The starting design is a 79-residue minibinder that rests two helices against the putative acetyltransferase BSU40680 from Bacillota.

Target sequence: MNVKKITSEQDLHTAFEIRKAVFVEEQGCPISDEFDEFDTLHGDCQHILAYHQNVPVGTARVRIVGHTGKLERICILKSYRKFGLGKVIVDALERIVKEQGISAFKLHGQTQAAGFYEKLGYRTASEEFMLDGIPHVLMTKQDDSAL

Starting binder sequence: QLELRLVSEGGRKFLIVIVDGVERRKEITYQQQYMLEFMFNYLGVAERDERGNVTVTFDANSNPRTEEQVRRAIRRLAQ

Structure prediction before any mutation:
Amino acid sequence: MNVKKITSEQDLHTAFEIRKAVFVEEQGCPISDEFDEFDTLHGDCQHILAYHQNVPVGTARVRIVGHTGKLERICILKSYRKFGLGKVIVDALERIVKEQGISAFKLHGQTQAAGFYEKLGYRTASEEFMLDGIPHVLMTKQDDSAL
Amino acid sequence: QLELRLVSEGGRKFLIVIVDGVERRKEITYQQQYMLEFMFNYLGVAERDERGNVTVTFDANSNPRTEEQVRRAIRRLAQ
């Protein structure tokens, strides 16, 4: 099993450590900008862990905004980015959203990762904007294959 | 100026915020408490009182950028 939905406090805390390592320590996001009210088990946001050889190495979350699944906080520990887990993570989030009857997705992707999301069917839908000194674009996808 | 406490009373968790002597308290979840403490420890501002509660105090000698990060964490996590 490469991905699981987080249902325990211990797994959520593991996701926090991964996000701290990637977004705060590696990328320089102030810690006060990284964590917010959606970082809880009790609410509208679903969280996942991704594993490589039984080691938790990646995480993401997804929430419904209007009629669209917003994919957020997608990250993988630096040493584990070459094992195809990015696609596994995105597919899992999209499945969670589809289980709620929604086939539209959006995210704020770092500009340097736009090509990765494009290969997964996302399209750039905004001008570039800066978040904590890192350029981003809005990216969207509509999956009409189901309905 | 600003004093914070993360306290547990009867299995319930609270954030106590004291600004210029005016105290507010807000019940928070275990996850909110954990995450605030996680961030306060990272910022190097977490202390413990006699009962083991996490406390944070800012005065005229404190780093204003660190204080702003703590204030922002509270706005985002305990709203």
């Amino acid at each position: 099993m490469n991905v699981k939905k987080i249902t325990s406090e211990q797994d959520l805390h593991t996701a926090f450590e991964i996000r701290k390592a990637v977004f705060v320590e590696e990328q320089g996001c102030p810690i006060s900008d990284e964590f917010d009210e959606f970082d809880t088990l009790h609410g509208d946001c679903q969280h996942i862990l991704a594993y490589h050889q039984n080691v938790p190495v990646g995480t993401a979350r997804v929430r419904i905004v209007g009629h669209t699944g917003k994919l957020e906080r997608i990250c993988i520990l630096k040493s584990y980015r070459k094992f195809g887990l990015g696609k596994v993570i995105v597919d899992a989030l999209e499945r969670i959203v589809k289980e709620q009857g929604i086939s539209a997705f959006k995210l704020h992707g770092q500009t340097q990762a736009a090509g990765f999301y494009e290969k997964l069917g996302y399209r750039t839908a905004s001008e570039e904007f800066m978040l904590d000194g890192i350029p981003h674009v809005l990216m969207t996808k509509q999956d009409d294959s189901a309905l | 100026q600003l004093e914070l406490r993360l306290v547990s009373e009867g299995g319930r968790k609270f954030l106590i915020v004291i600004v210029d002597g005016v105290e507010r308290r807000k019940e928070i979840t275990y996850q909110q408490q954990y995450m605030l403490e996680f961030m306060f420890n990272y910022l190097g501002v977490a202390e413990r009182d006699e009962r083991g509660n996490v406390t944070v105090t800012f005065d005229a000698n404190s780093n204003p950028r660190t204080e702003e990060q703590v204030r922002r964490a509270i706005r985002r996590l305990a709203q």

The binder's first helix lays Tyr30, Gln31, Tyr34, Met35, Phe38, Met39, Tyr42 and Leu43 along a target surface that runs from Glu9 and His13, across Phe16 and Phe35, to Val24 and Ile31. Its second helix brings Arg72, Arg76 and Leu77 to the acidic stretch of the target between Ser32 and Asp36. All structures here are computed, and each outcome comes from comparing predicted interfaces, with nothing measured. Every candidate is made from the best design so far, called the parent, and is judged against it.

Arg72→Gly, in the binder's second helix, is predicted to bind worse. The arginine lies against target Ser32 and Asp33 and forms a salt bridge with the aspartate, while the glycine variant cannot be placed reliably. Losing the charge pair is a likely cause, and the flexibility of glycine may also loosen the helix.

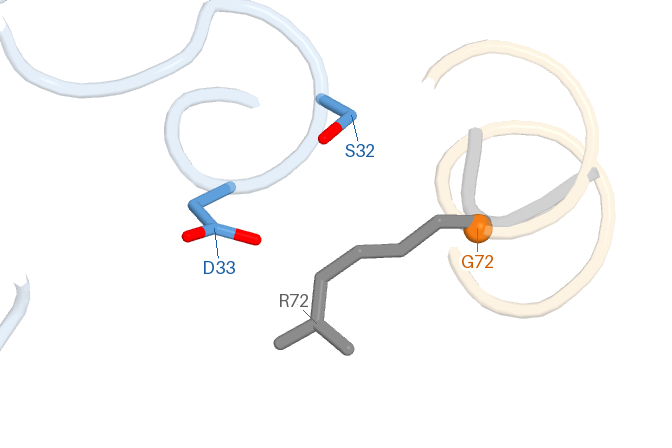
Arg72→Gly is shown with the old side chain in gray, the new residue in orange, and target Ser32 and Asp33 in blue. These views use one predicted model apiece and draw its polar contacts as dashes; the discussion ignores those that don't recur across predictions.

One position along, Ala73→Thr gives a poorer predicted binder. Alanine only grazes target Ser32, and with threonine the binding arrangement is uncertain. Threonine branches close to the backbone and suits a helix less well, so the cost may lie in the binder's own shape.

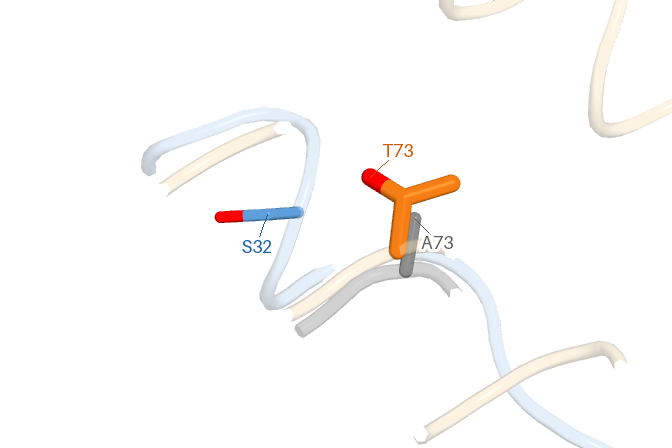
Binder swap Ala73→Thr appears beside target Ser32.

With Leu77→Val, near the end of the same helix, predicted affinity is higher. Leucine sits against target Phe35 and Asp36, which the shorter valine hardly reaches, and binder Met39 and Arg72 both lose their contact with target Ser32. These thinner contacts do not explain the gain. Val77 is carried forward in the new parent.

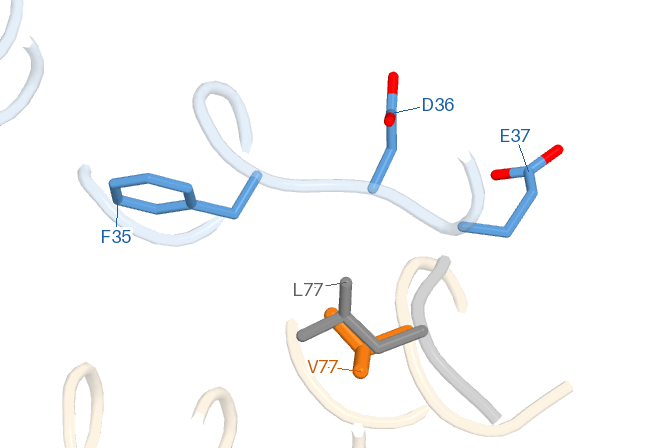
Leu77→Val is drawn with target Phe35, Asp36 and Glu37.

Phe38→His, in the first helix, is computed to be strongly unfavorable. The phenylalanine occupies the middle of the interface, among target Phe16, Ile31 and Phe35 and alongside Glu17 and Lys20. No dependable complex emerges with histidine. Its smaller, polar ring probably cannot cover this largely nonpolar patch as well, and burying its nitrogens without partners would be costly.

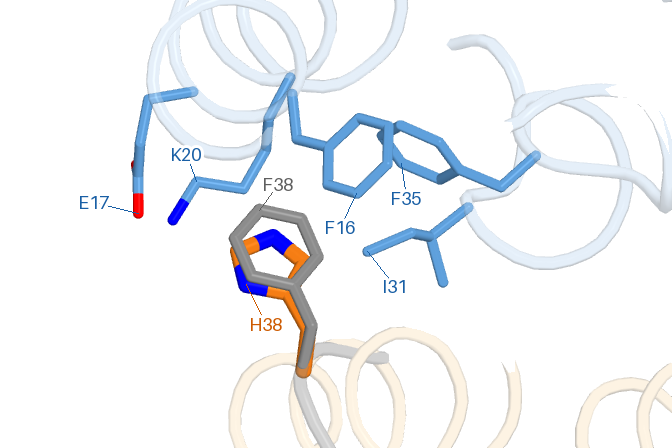
The Phe38→His variant is laid onto the parent's pose among target Phe16, Glu17, Lys20, Ile31 and Phe35.

A helical turn earlier, Tyr34→Leu is expected to hurt binding. The tyrosine leans on target His13 and Phe16, whereas the leucine variant has no well-defined position on the target. Leucine is also hydrophobic, which suggests that these target rings prefer the reach and flat face of an aromatic neighbor.

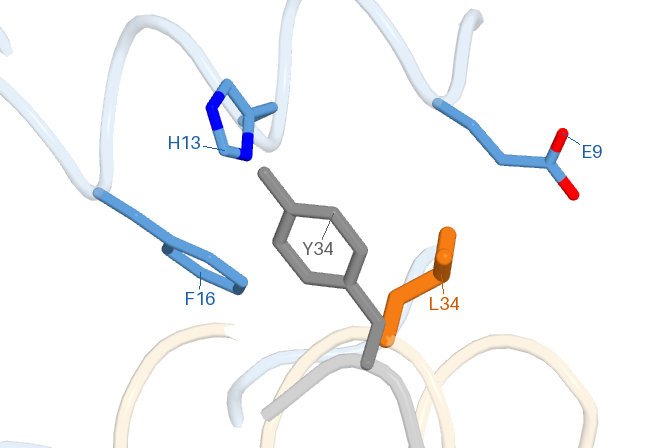
Target Glu9, His13 and Phe16 accompany the binder's Tyr34→Leu swap.

The candidate carrying Phe38→Tyr is predicted to bind far worse. The parent's ring fits between target Phe16, Glu17, Lys20, Ile31 and Phe35, and adding just a hydroxyl leaves the complex uncertain. Taken with the histidine result, this points to a snug site with little tolerance for polar atoms. The parent keeps Phe38.

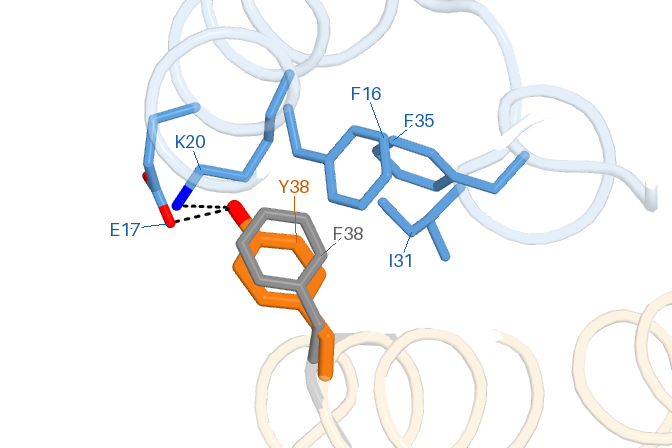
Phe38→Tyr is seen with target Phe16, Glu17, Lys20, Ile31 and Phe35.

Gln31→Asn, early in the first helix, makes a much better predicted binder. The glutamine, hydrogen-bonded to target His13 in the starting design, merely rests on target Thr40 in the current parent. Asparagine hydrogen-bonds to both His13 and the backbone of target Asp39. Contacts also form between binder Met35 and target Asp39, binder Arg72 and target Ser32, and binder Val77 and target Phe35. Being one carbon shorter seems to put the amide where it can bond while both helices settle closer. Asn31 joins the parent.

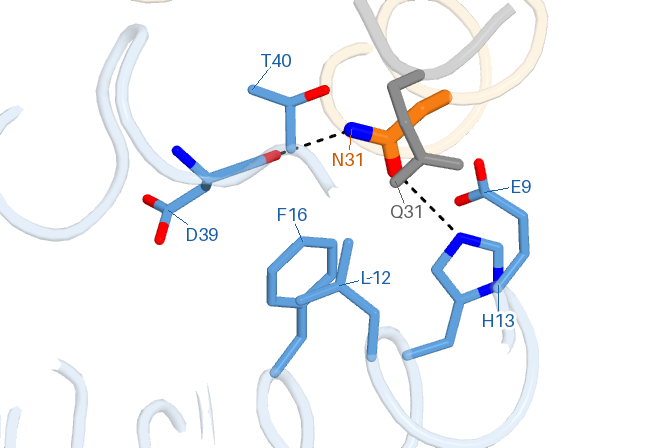
Gln31→Asn is shown among target Glu9, Leu12, His13, Phe16, Asp39 and Thr40.

Predicted affinity is much lower for Met35→Ala. The methionine reaches from the first helix to target Phe16, Phe35 and Asp39, and the alanine variant finds no convincing fit. A lone methyl group presumably leaves a hollow beside the target's phenylalanines.

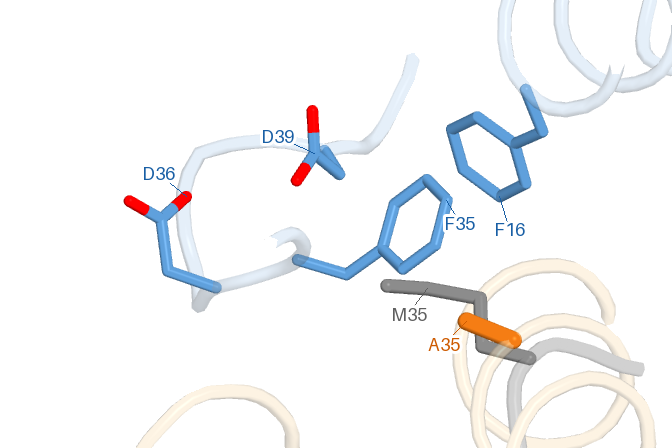
Binder Met35→Ala faces target Phe16, Phe35, Asp36 and Asp39.

Asn31→Leu is expected to hurt binding greatly. Leucine touches target Leu12 and Thr40 but cannot make the hydrogen bonds that asparagine forms with target His13 and the Asp39 backbone. Since the side chains are similar in size and shape, the comparison suggests that the polar amide is what this position needs. Asn31 stays.

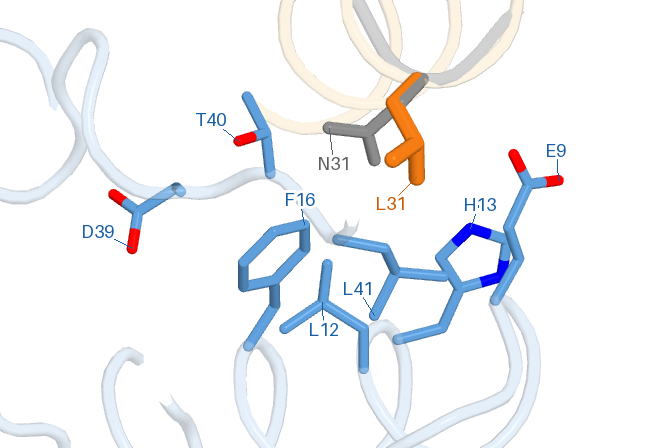
Asn31→Leu is pictured with nearby target residues, including Leu12, His13, Asp39 and Thr40.

Met35→Leu is computed to be favorable. Leucine keeps the contacts with target Phe16 and Phe35 and gives up the one with Asp39, while binder Phe38 loses touch with target Ile31. Unlike alanine, leucine still offers nonpolar bulk, and it has less flexibility to surrender on binding than methionine, which may account for the advantage. The parent now carries Leu35.

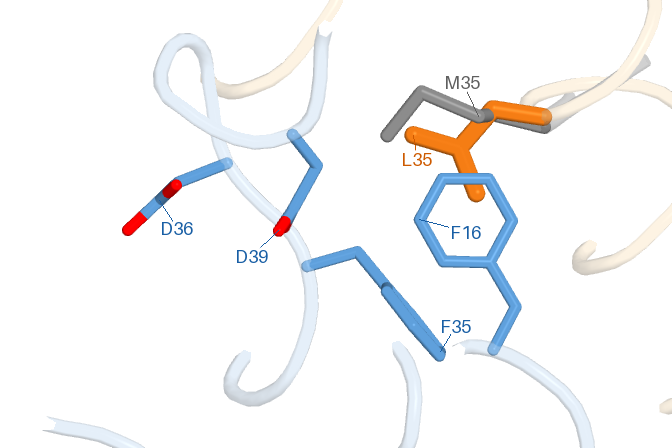
The binder's Met35→Leu swap is drawn against target Phe16, Phe35, Asp36 and Asp39.

Back on the second helix, Arg76→Tyr is predicted to bind worse. The arginine hydrogen-bonds to the backbone of target Ser32, Asp33 and Phe35, lies along Asp33 and Asp36, and forms a salt bridge with Asp36. Tyrosine retains only contact with Asp36 and a backbone-to-backbone hydrogen bond with target Glu37. Elsewhere, binder Gln69 replaces Arg72 against target Ser32, and binder Val77 leaves Asp36. The arginine's polar network apparently outweighs any repulsion from the nearby target Arg73.

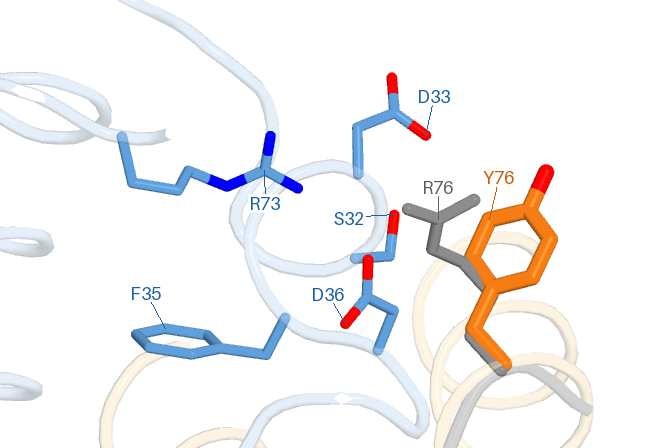
Arg76→Tyr appears with target Ser32, Asp33, Phe35, Asp36 and Arg73.

Tyr30→Ser, at the edge of the first helix's contact face, is expected to help binding. Tyrosine lies against target Glu9 and His13, while serine makes no lasting contact with the target. The neighboring binder Asn31, however, gains a contact with target Thr40. Removing the bulky ring may let this end of the helix seat more comfortably, though the evidence is indirect. Ser30 is carried forward.

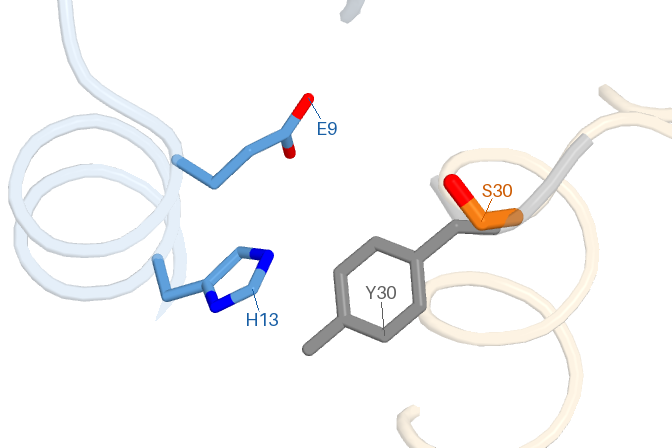
Tyr30→Ser is shown next to target Glu9 and His13.

Toward the other end of that helix, Tyr42→Lys lowers predicted affinity. Tyrosine covers target Lys20, Val24 and Ile31. Lysine still meets Lys20 and Ile31 and adds a salt bridge with target Glu25, but it loses Val24. A charge pair that competes with water probably does not repay the loss of a broad ring over nonpolar side chains.

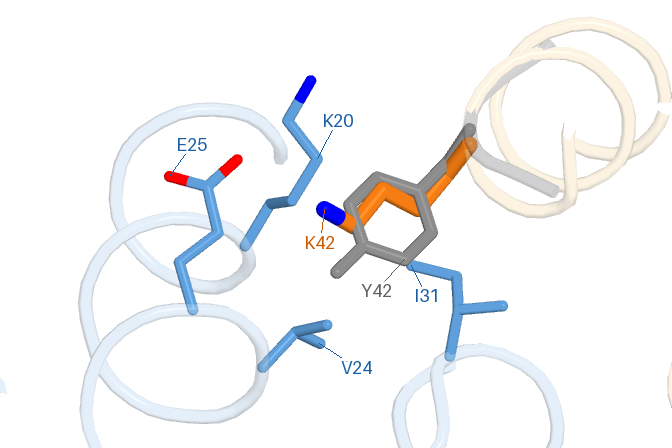
Target Lys20, Val24, Glu25 and Ile31 surround the Tyr42→Lys swap.

Leu35→Met, which restores the starting residue, yields a poorer predicted binder. Both side chains contact target Phe16 and Phe35. Methionine also regains target Asp39, but binder Asn31 loses its contact with target Thr40. The preference for leucine thus holds with either tyrosine or serine at binder position 30, and Leu35 remains.

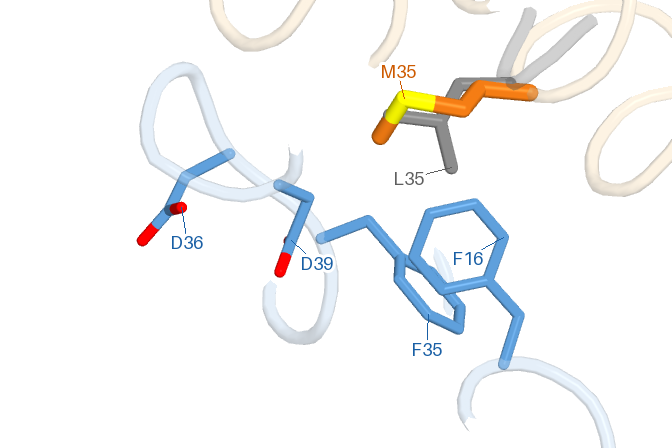
Binder Leu35→Met is seen beside target Phe16, Phe35, Asp36 and Asp39.

Glu67→Lys leaves predicted binding about the same. Neither side chain at this second-helix position engages the target consistently, which is probably why even a charge reversal matters so little. The parent retains Glu67.

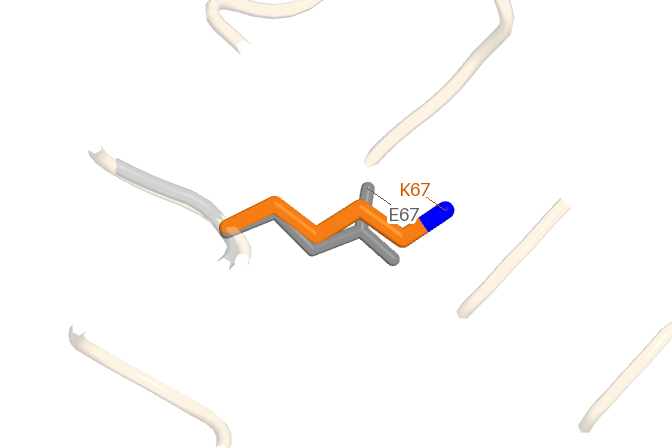
Glu67→Lys is shown with no target residue near enough to draw.

Met39→Tyr, in the first helix, is computed to be highly unfavorable. The methionine nestles against target Ile31 and Phe35, and the tyrosine variant gives no trustworthy placement. A rigid ring tipped with a hydroxyl may be too large or too polar for a space that a flexible, nonpolar chain can follow. The binder keeps Met39.

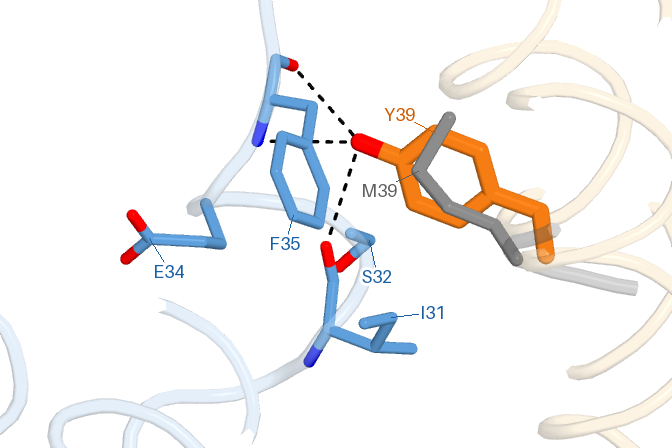
Binder Met39→Tyr is drawn with target Ile31, Ser32, Glu34 and Phe35.

The best design of the series carries Tyr30→Ser/Gln31→Asn/Met35→Leu/Leu77→Val. It is predicted to bind far better than the starting design, and its interface is modelled with confidence.

Final binder sequence: QLELRLVSEGGRKFLIVIVDGVERRKEITSNQQYLLEFMFNYLGVAERDERGNVTVTFDANSNPRTEEQVRRAIRRVAQ

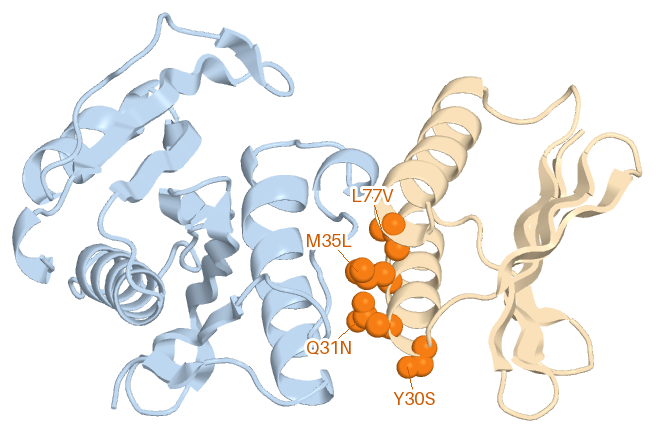
The whole final complex shows the target in pale blue and the binder in pale orange, with the side chains that differ from the start as orange spheres.

The predictions favor a binder whose first helix presents a closely fitted nonpolar face to target Phe16, Ile31 and Phe35. At its center they favor phenylalanine at binder position 38, leucine over methionine at 35, and methionine at 39. Tyrosines flank that core, at position 34 against target His13 and Phe16 and at position 42 over target Lys20, Val24 and Ile31. Binder Leu43 also meets target Ile31, though no swap tests it.

Around the core, the predictions favor well-placed polar groups: asparagine at binder position 31, which in the final design bonds to the backbone of target Asp39 and rests on Thr40, and arginines at 72 and 76, paired with target Asp33 and Asp36. Smaller residues are preferred at the margins, serine at binder position 30 and valine at 77, so more contact does not always mean higher predicted affinity. Either charge appears acceptable at binder position 67.

The largest predicted losses come from a polar ring at binder position 38, alanine at 35, tyrosine at 39 and leucine at 31. The predictions also argue against giving up either interface arginine, putting threonine at binder position 73, or trading the flanking tyrosines for leucine at 34 or lysine at 42.